# An antibody Fv against thymocyte nuclear protein 1

The target is thymocyte nuclear protein 1, represented here by a chain that may cover just one domain. Its site consists mostly of loops, with a short helical stretch and some strand.

Target sequence: MRYWLMKSEPESFSIDDLKKRPNKTEPWDGVRNYQARNFMRDQMQVGDQVFFYHSNCDVPGIYGLAEIASTAYPDPTQFIENHHHYDATAKPEEPRWMLVDVRYLRHLKKPISLNLLKEHVEKLQGCPLIMKGNRLSVMPIRPEHWKAILALE

Starting Fv: VH: QVQLVESGPALVKPTQTLTLTCSFSGFSLSTGSIAVSWIRQPPGKALEWLALILSNDIKFYSSSLKTRLTISKDTSKSQVVLTMTNMDPVDTATYYCARTAFYEGGFMFPFDLWGRGTLVTVSS VL: QPVLTQPPSASGTPGQRVTISCSGSSSYKELHGVSWYQQVPGTAPKLLIYGNDSRPSGVPDRFSGSKSATSASLAISGLQSEDEADYYCAALDVKNALAWVFGGGTKLTVL

Backbone model:
């Protein structure tokens, strides 16, 4: 069992939107960072647990739990002109970008804001989410950090 | 009304080149959110996917038939064309064109709309 | 060559639940993007299930899909005489983002 955090802008796709999807599952497209792509391609397994994180909003933080619902496969949006994740250099025979499916599990009892997480830095030392300059939209969470974070709901 | 209609010859001789046209209405390839595929079905047999084209001219082909297939489009006429070379009696099939739609969030509706199909017989 | 295998036939009586399997060859590590199609003889196929387990608008909820790593299943509950048709699964090709493989098809007979 591995633990992940995955960021989404709630104006684009929120935890509530995921809950409303048919079978509460959505392809997690649009990842365009090689390290994040490698996490999805090389490490994620079906059943891995996910913090659903809302970014670029009034209260950034963790709003729900989800799970990884597939192994990685090519992200079709890299080929779709007029899609904001289009990659004009991607080739059909050598897809550059990958995605996984993500399934809703539950809302948190209370959202765990980024500000609240920063108040508990002693329990979260080395957690990439609270590190200055973090630019990853997909990141691994250590089991001890997962437990400490989840205790804050 | 949204539809696709296949047209082309009903009879082709072995070694000839088949050209099929898919004419569609009620949607456009210009948006980039739609793809058109060709699929065939020999009488009494399974469906076989052949090729797909996107609005930006990106193309995908069946790996086993790639050397015989060319897919193209004319967006102004709302048409997609399939060319298949060196026809053989085993290529006798009903040929369908079908749409795939892409929506926000990256999910697909593969082959969500099909034409009626056109039977092509390849006789020796 | 990736292959999707379905039983050539299935049967049931009205009101029963019937399942139709779709199994990937050893070329598949996992099936992706599974979809299911109903084809009434003499007509074009119709999309029943996309994304492994989702129904498009207008498809009755007695049709459901599920997937494990290398296999998928279509279930039809409350079987009706109009469900007599051929059923095909499809999945993404192992090597291509928008290339597809169809299963061999299953003829469903309603007794």
């Amino acid at each position: 069992m591995r633990y992940w955090l995955m960021k989404s802008e709630p104006e684009s796709f929120s935890i509530d939107d995921l809950k409303k999807r048919p079978n509460k599952t959505e392809p997690w497209d649009g990842v365009r960072n090689y390290q994040a792509r490698n996490f999805m391609r090389d490490q994620m397994q079906v059943g891995d647990q996910v913090f659903f994180y809302h970014s670029n909003c009034d209260v950034p933080g963790i709003y729900g739990l989800a799970e990884i619902a597939s192994t990685a496969y090519p992200d079709p949006t890299q080929f779709i002109e007029n899609h904001h994740h289009y990659d004009a250099t991607a080739k059909p025979e050598e897809p550059r970008w990958m995605l996984v499916d993500v399934r809703y599990l539950r809302h948190l009892k209370k959202p765990i804001s980024l500000n609240l997480l920063k108040e508990h830095v002693e329990k979260l030392q080395g957690c990439p989410l609270i590190m200055k300059g973090n630019r990853l939209s997909v990141m691994p969470i250590r089991p001890e950090h997962w437990k400490a974070i989840l205790a804050l709901e | 009304q949204v539809q696709l209609v296949e047209s082309g010859p009903a009879l082709v001789k072995p070694t000839q080149t088949l050209t099929l046209t898919c004419s569609f209405s009620g949607f456009s390839l210009s948006t980039g959110s739609i793809a058109v595929s060709w699929i065939r079905q020999p009488p009494g047999k399974a469906l076989e996917w052949l090729a797909l084209i996107l609005s930006n001219d990106i193309k995908f082909y069946s790996s086993s038939l790639k050397t015989r297939l060319t897919i193209s489009k004319d967006t102004s006429k709302s048409q997609v064309v399939l060319t298949m070379t060196n026809m053989d009696p085993v290529d006798t099939a009903t040929y369908y064109c079908a749409r795939t739609a892409f929506y926000e969030g990256g999910f697909m509706f593969p082959f969500d709309l099909w034409g009626r199909g056109t039977l092509v017989t390849v006789s020796s | 060559q990736p292959v999707l295998t379905q039983p050539p036939s299935a049967s049931g009586t009205p009101g029963q639940r019937v399942t139709i399997s779709c199994s990937g060859s050893s070329s598949y590590k996992e099936l992706h993007g599974v979809s299911w199609y109903q084809q009434v003889p003499g007509t074009a196929p119709k999309l029943l299930i996309y994304g492994n387990d989702s129904r498009p608008s207008g498809v009755p909820d007695r049709f459901s899909g599920s997937k494990s790593a290398t296999s998928a299943s279509l279930a039809i509950s409350g079987l009706q005489s109009e469900d007599e048709a051929d059923y095909y699964c499809a999945a993404l090709d192992v090597k291509n983002a928008l290339a597809w493989v169809f299963g061999g098809g299953t003829k469903l007979t309603v007794l």

Numbering runs sequentially along each chain rather than by an antibody scheme. Binder residues are marked VH or VL, and unmarked residues belong to the target. All structures and binding outcomes here are computer predictions, not measurements.

At the outset, CDR-H2 covers the target's Phe79 and Ile80, while CDR-H3 reaches Ile80, Arg21, Pro27 and Asp29. CDR-L1 meets Thr71 and Tyr73, CDR-L2 lies against Pro22 and Asn23, and CDR-L3 touches Tyr73, Pro74 and Phe79. Each candidate is built on the running best and compared with it.

## CDR-L3 and the loops near Thr71

The first candidate combines VL Val94 to Pro with VL Asn96 to Gly, and it outperforms the starting design in silico. VL Asn96 only grazes the target's Pro92 and Glu93, and neither new residue makes a lasting contact. Elsewhere, VH Asn56 gains a hydrogen bond to Tyr86. Proline restricts a backbone and glycine frees it, so the pair may favor a suitable loop shape, though neither can be credited alone. Both are carried forward.

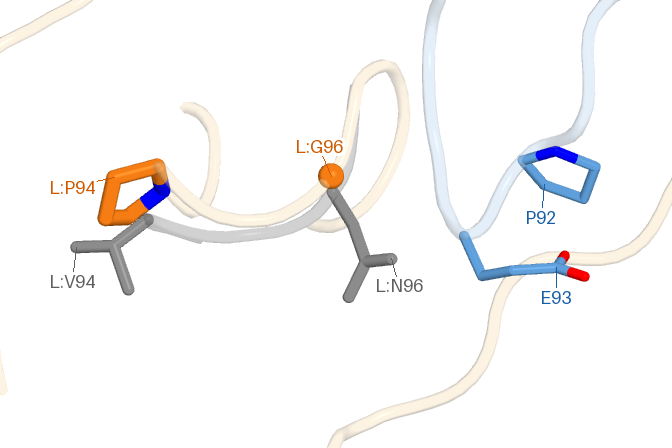
VL Val94 to Pro and VL Asn96 to Gly near Pro92 and Glu93, with old side chains gray, new ones orange and target residues blue. Throughout, dashed lines are the polar contacts of just the one model drawn; only those that persist from model to model count as bonds in the text.

VL Glu30 to Lys brings a large predicted loss. The glutamate rests against Thr71, whereas the lysine variant cannot be placed reliably on the target. Reversing the charge may be responsible, but there are no dependable new contacts to examine.

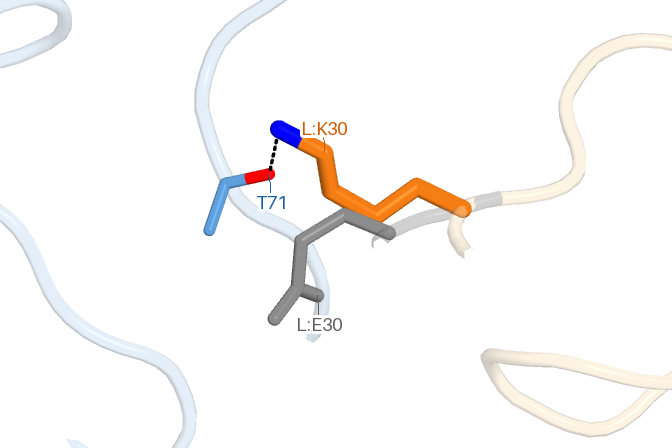
VL Glu30 to Lys, with the target's Thr71.

Next door, VL Leu31 to Ile is predicted to be strongly deleterious. The leucine has no persistent target contact, yet its isomer leaves the binding arrangement uncertain. Isoleucine branches closer to the backbone and might distort CDR-L1, an effect the contacts cannot confirm.

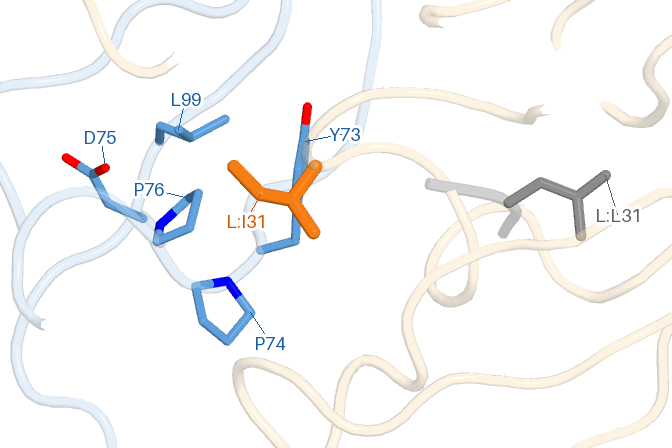
VL Leu31 to Ile, laid onto the earlier design's pose near Tyr73, Pro74, Asp75, Pro76 and Leu99.

With VH Gly106 to Pro and VL His32 to Pro together, predicted affinity falls sharply. VH Pro106 lies against Glu26 and Pro27 but lacks the glycine's backbone hydrogen bond to Asp29. VL Pro32 loses the histidine's hydrogen bond to Thr71 and only brushes Tyr73. The Fv shifts, forming some new contacts while VH Asn56 and VH Ile58 lose their hold on Phe79. Either proline could be responsible.

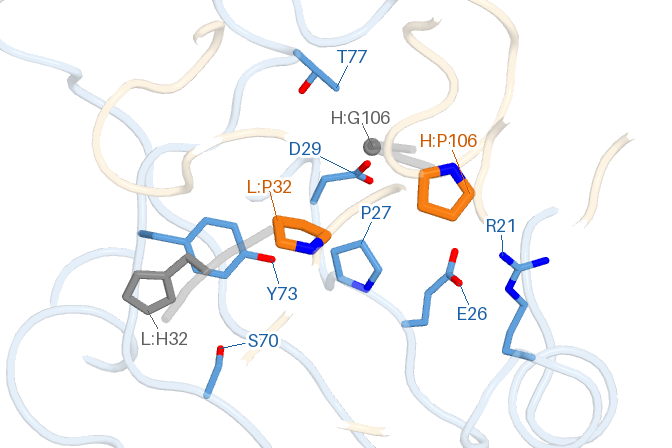
VH Gly106 to Pro and VL His32 to Pro, with Glu26, Pro27, Asp29, Ser70 and Tyr73 among the target residues.

## The CDR3 loops and the surface from Tyr73 to Ile80

VH Tyr103 to Phe is predicted to be neutral. Neither ring engages the target consistently, so the hydroxyl appears dispensable. VL Glu30 picks up a contact with Ser70, and the running best stands.

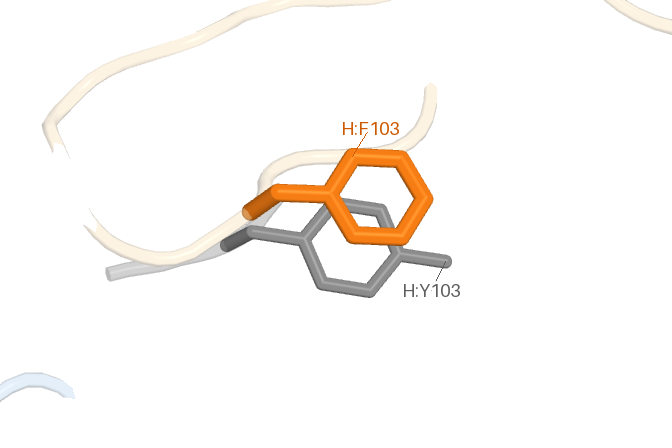
VH Tyr103 to Phe, with no target residue near enough to draw.

VH Gly105 to Glu likewise leaves predicted affinity about level. The glycine skims Glu26, Pro27 and Asp29, and the glutamate skims only Asp29, while VL Glu30 again reaches Ser70. There seems to be room for a side chain here, but an acid finds no partner among acidic neighbors. It is not retained.

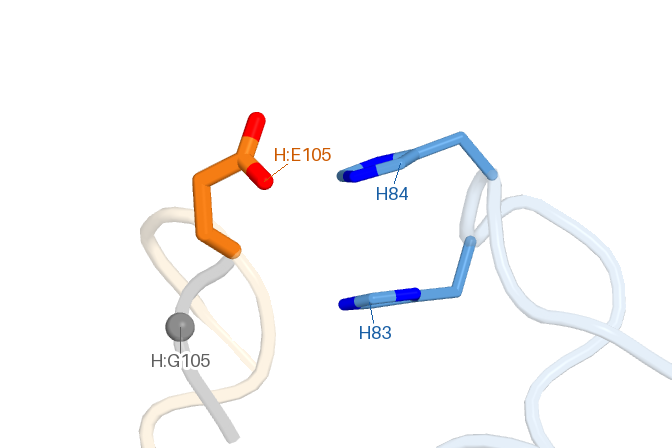
VH Gly105 to Glu near His83 and His84, with the old binder laid onto the new pose.

The candidate with VH Phe102 to Trp underperforms in silico. Both rings sit against Ile80, so the larger indole gains no new partner, and the hydrogen bond from VH Asn56 to Tyr86 disappears. The extra bulk may nudge the neighboring loop out of position.

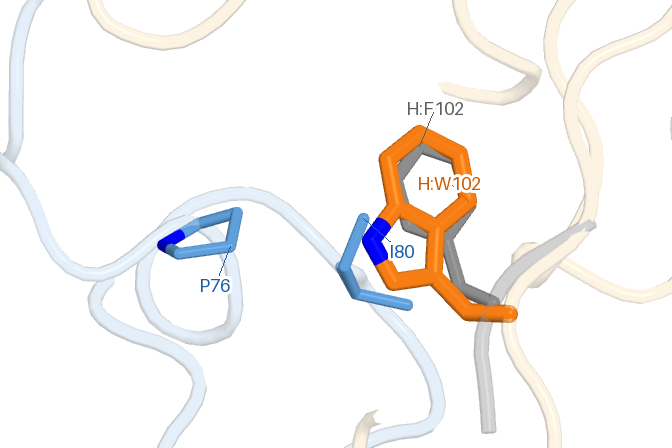
VH Phe102 to Trp, beside Pro76 and Ile80.

VL Gly96 to Pro yields neither a predicted gain nor a loss. The glycine makes no regular contact and the proline only grazes Glu93, although VH Phe102 now meets Pro76 and VL Glu30 meets Ser70. Because a rigid residue serves about equally well, glycine's flexibility seems inessential here. The glycine stays.

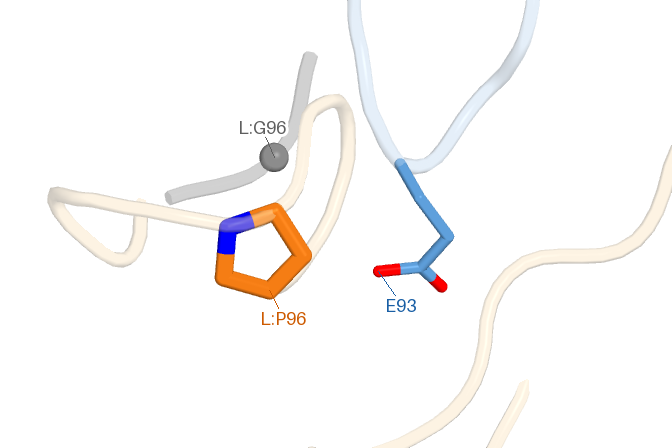
VL Gly96 to Pro, near Glu93.

A large predicted loss follows VL Leu92 to Phe. Both side chains lie against Tyr73, but across the interface VH Gly106 loses its hydrogen bond to Asp29 and VH Phe107 leaves Glu26. A rigid ring may fit poorly in a space suited to leucine and disturb the adjacent CDR-H3.

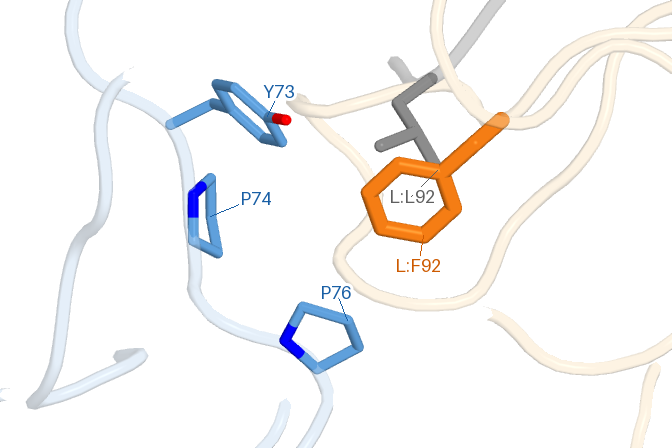
VL Leu92 to Phe, with Tyr73, Pro74 and Pro76.

VH Leu54 to Tyr also underperforms by a wide margin in silico. The leucine lightly touches Phe79 and Ile80, while the tyrosine variant has no trustworthy placement. One possibility is that its hydroxyl is hard to accommodate against these nonpolar side chains.

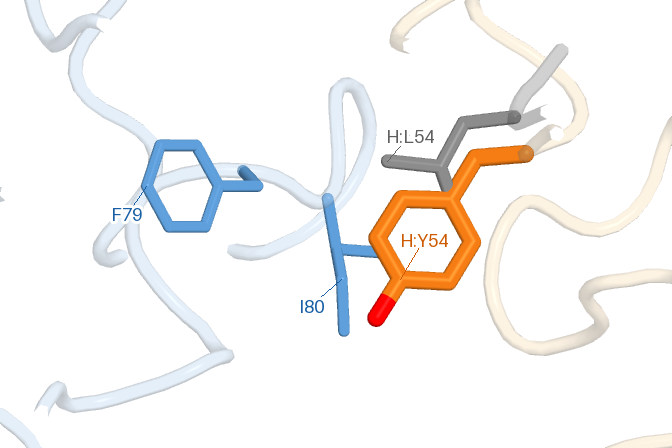
VH Leu54 to Tyr, beside Phe79 and Ile80.

## The Pro22 to Asp29 segment and CDR-L1

VL Ser54 to Lys is predicted to be beneficial. The short serine scarcely reaches Pro22, whereas lysine lies along both Pro22 and Thr25. No salt bridge appears, so the advantage plausibly comes from the longer side chain covering more surface. This candidate becomes the running best.

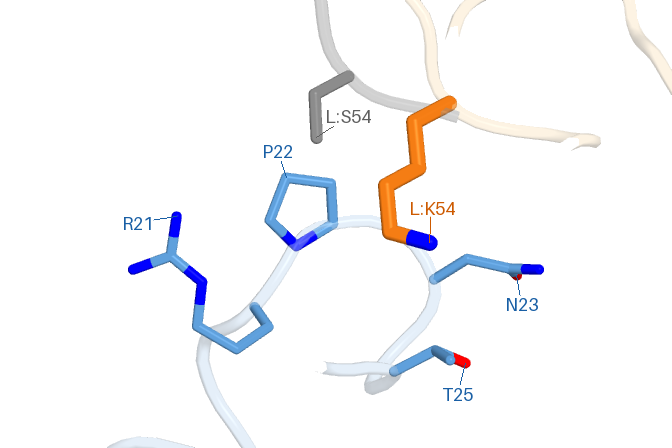
VL Ser54 to Lys, with Arg21, Pro22, Asn23 and Thr25.

Pairing VL His32 to Phe with VL Asp53 to Pro makes predicted affinity fall steeply. In the running best, the histidine hydrogen bonds to the backbone and side chain of Thr71 and leans on Tyr73, while the aspartate hydrogen bonds to Asn23. The variant has no reliable binding arrangement. Neither new side chain can hydrogen bond, which may explain the loss, but their shares cannot be separated.

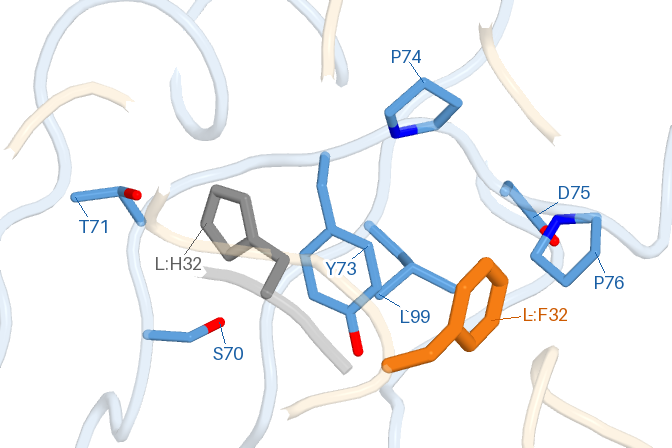
VL His32 to Phe, laid onto the earlier design's pose near Ser70, Thr71, Tyr73 and Pro74.

VL Glu30 to His proves strongly deleterious in silico. The glutamate now hydrogen bonds to both the backbone and side chain of Thr71. Histidine keeps touching that residue but forms neither bond, and the link from VH Gly106 to Asp29 also goes. The ring probably cannot reproduce the reach and accepting geometry of the carboxylate.

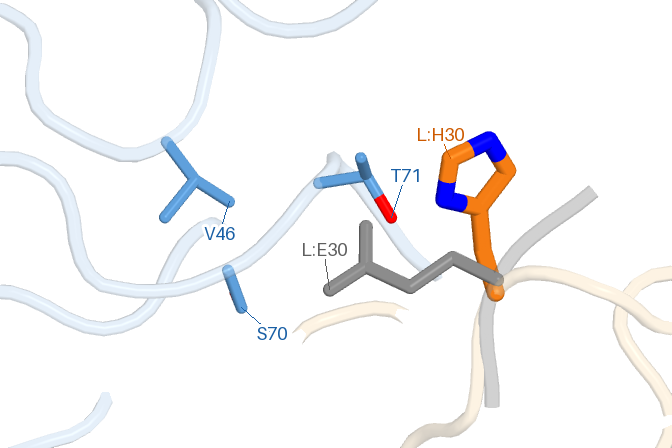
VL Glu30 to His, with Val46, Ser70 and Thr71.

VH Gly105 to Arg gives a predicted gain. Where glycine merely skims the surface, arginine settles against Phe13, Glu26 and Asp29 and forms a salt bridge with Asp29. Since glutamate was neutral at this position, positive charge and long reach are likelier explanations than simply having a side chain. The arginine joins the running best.

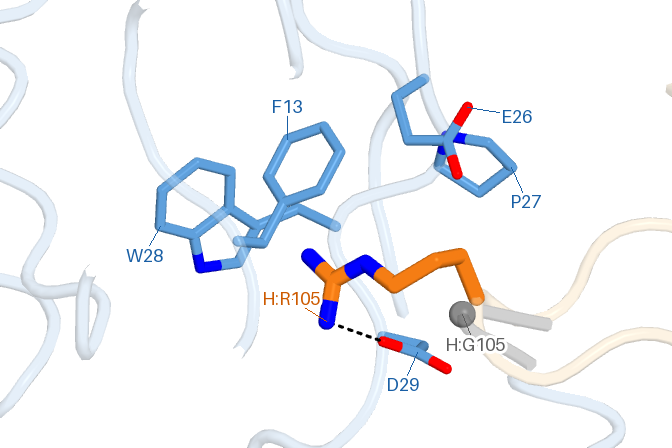
VH Gly105 to Arg, with Phe13, Glu26, Pro27, Trp28 and Asp29.

## The heavy-chain loops and the Thr71 contact

Together, VH Thr31 to Ile and VH Leu54 to Phe are predicted to be neutral. The backbone hydrogen bond from VH position 31 to Asn82 vanishes, and the phenylalanine touches Phe79 and Ile80 more lightly than leucine does. Meanwhile VL Lys54 gains a hydrogen bond to the Thr25 backbone, and VL Leu98 meets Pro76, so losses and gains may cancel. The result hints that tyrosine's earlier difficulty involves its hydroxyl, although the accompanying replacements cloud the comparison. Neither change is kept.

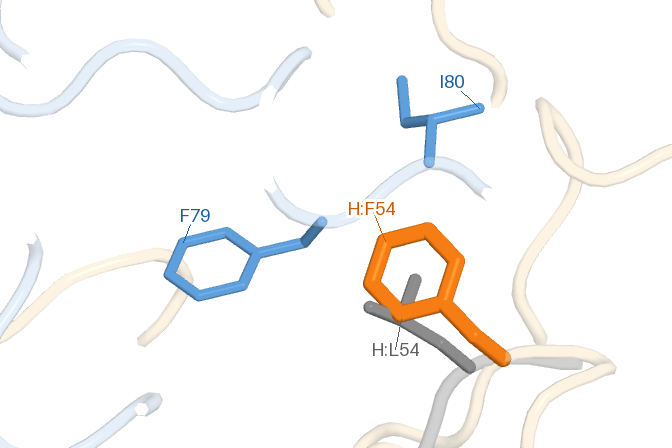
VH Leu54 to Phe, beside Phe79 and Ile80.

For VL Glu30 to Arg, the outcome is a large predicted loss. Arginine still touches Thr71 but gives up both hydrogen bonds and the contact with Ser70. VL His32 also loses its bond to the Thr71 backbone, and a new backbone bond from VH Arg105 to Asp29 does not compensate. Lysine, histidine and arginine all fare poorly here, suggesting a need for glutamate's hydrogen-bond-accepting carboxylate.

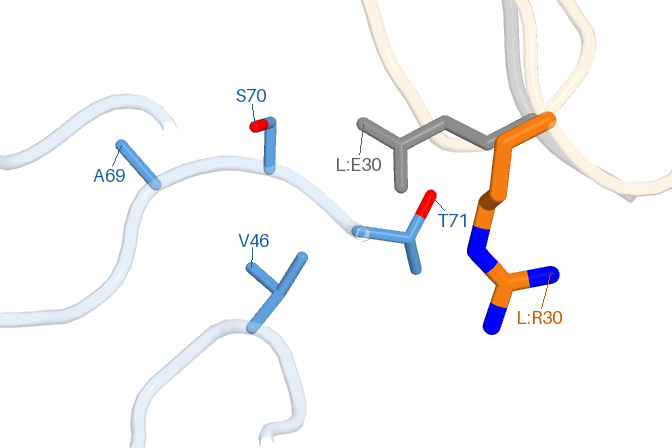
VL Glu30 to Arg, with Val46, Ala69, Ser70 and Thr71.

The candidate with VH Tyr103 to Gly outperforms the running best in silico and replaces it. Neither residue holds a contact with the target, and VH Gly106 even loses its hydrogen bond to Asp29, so the contacts do not explain the gain. Given that phenylalanine was neutral, removing the ring or freeing the backbone may let CDR-H3 settle more easily.

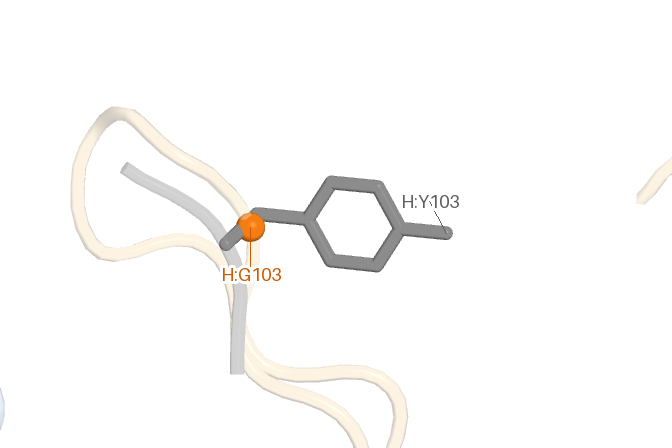
VH Tyr103 to Gly, with no target residue within drawing range.

## The assembled interface

The best design overall carries VL Val94 to Pro, VL Asn96 to Gly, VL Ser54 to Lys, VH Gly105 to Arg and VH Tyr103 to Gly. It far outperforms the starting design in silico, and its interface is predicted with confidence.

Final Fv: VH: QVQLVESGPALVKPTQTLTLTCSFSGFSLSTGSIAVSWIRQPPGKALEWLALILSNDIKFYSSSLKTRLTISKDTSKSQVVLTMTNMDPVDTATYYCARTAFGERGFMFPFDLWGRGTLVTVSS VL: QPVLTQPPSASGTPGQRVTISCSGSSSYKELHGVSWYQQVPGTAPKLLIYGNDKRPSGVPDRFSGSKSATSASLAISGLQSEDEADYYCAALDPKGALAWVFGGGTKLTVL

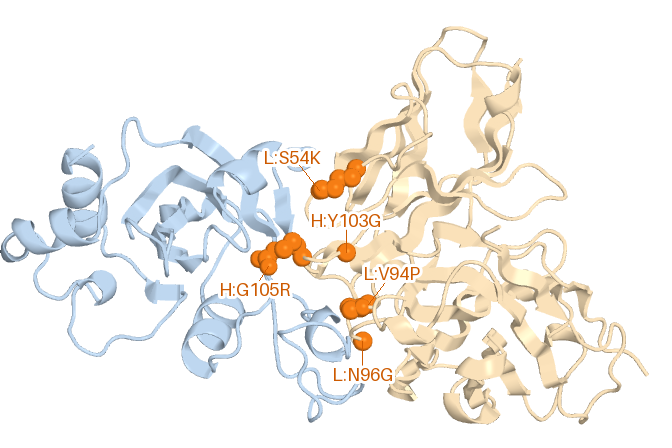
The whole final complex, with the target pale blue, the binder pale orange and side chains that differ from the start as orange spheres.

The predictions favor a binder that gives Thr71 hydrogen-bonding partners, with glutamate at VL 30 and, on less direct evidence, histidine at VL 32. Around Tyr73, Phe79 and Ile80, they favor nonpolar side chains of the existing size: leucine at VL 92 and VH 54, and phenylalanine at VH 102. VH Ile58 and VH Phe60 also cover Phe79, while VH Asn56 bonds to its backbone and VL Asp53 bonds to Asn23, although none of these is tested alone.

Along the Pro22 to Asp29 segment, long basic side chains are favored, with arginine at VH 105 pairing with Asp29 and lysine at VL 54 resting on Pro22. Residues without target contacts matter too, as the predictions prefer leucine at VL 31, glycine at VH 103, and the pair of proline and glycine at VL 94 and 96. They argue against basic residues or histidine at VL 30, isoleucine at VL 31, larger rings at VL 92 or VH 102, tyrosine at VH 54, and paired replacements that strip hydrogen bonds from Thr71 together with Asn23 or Asp29.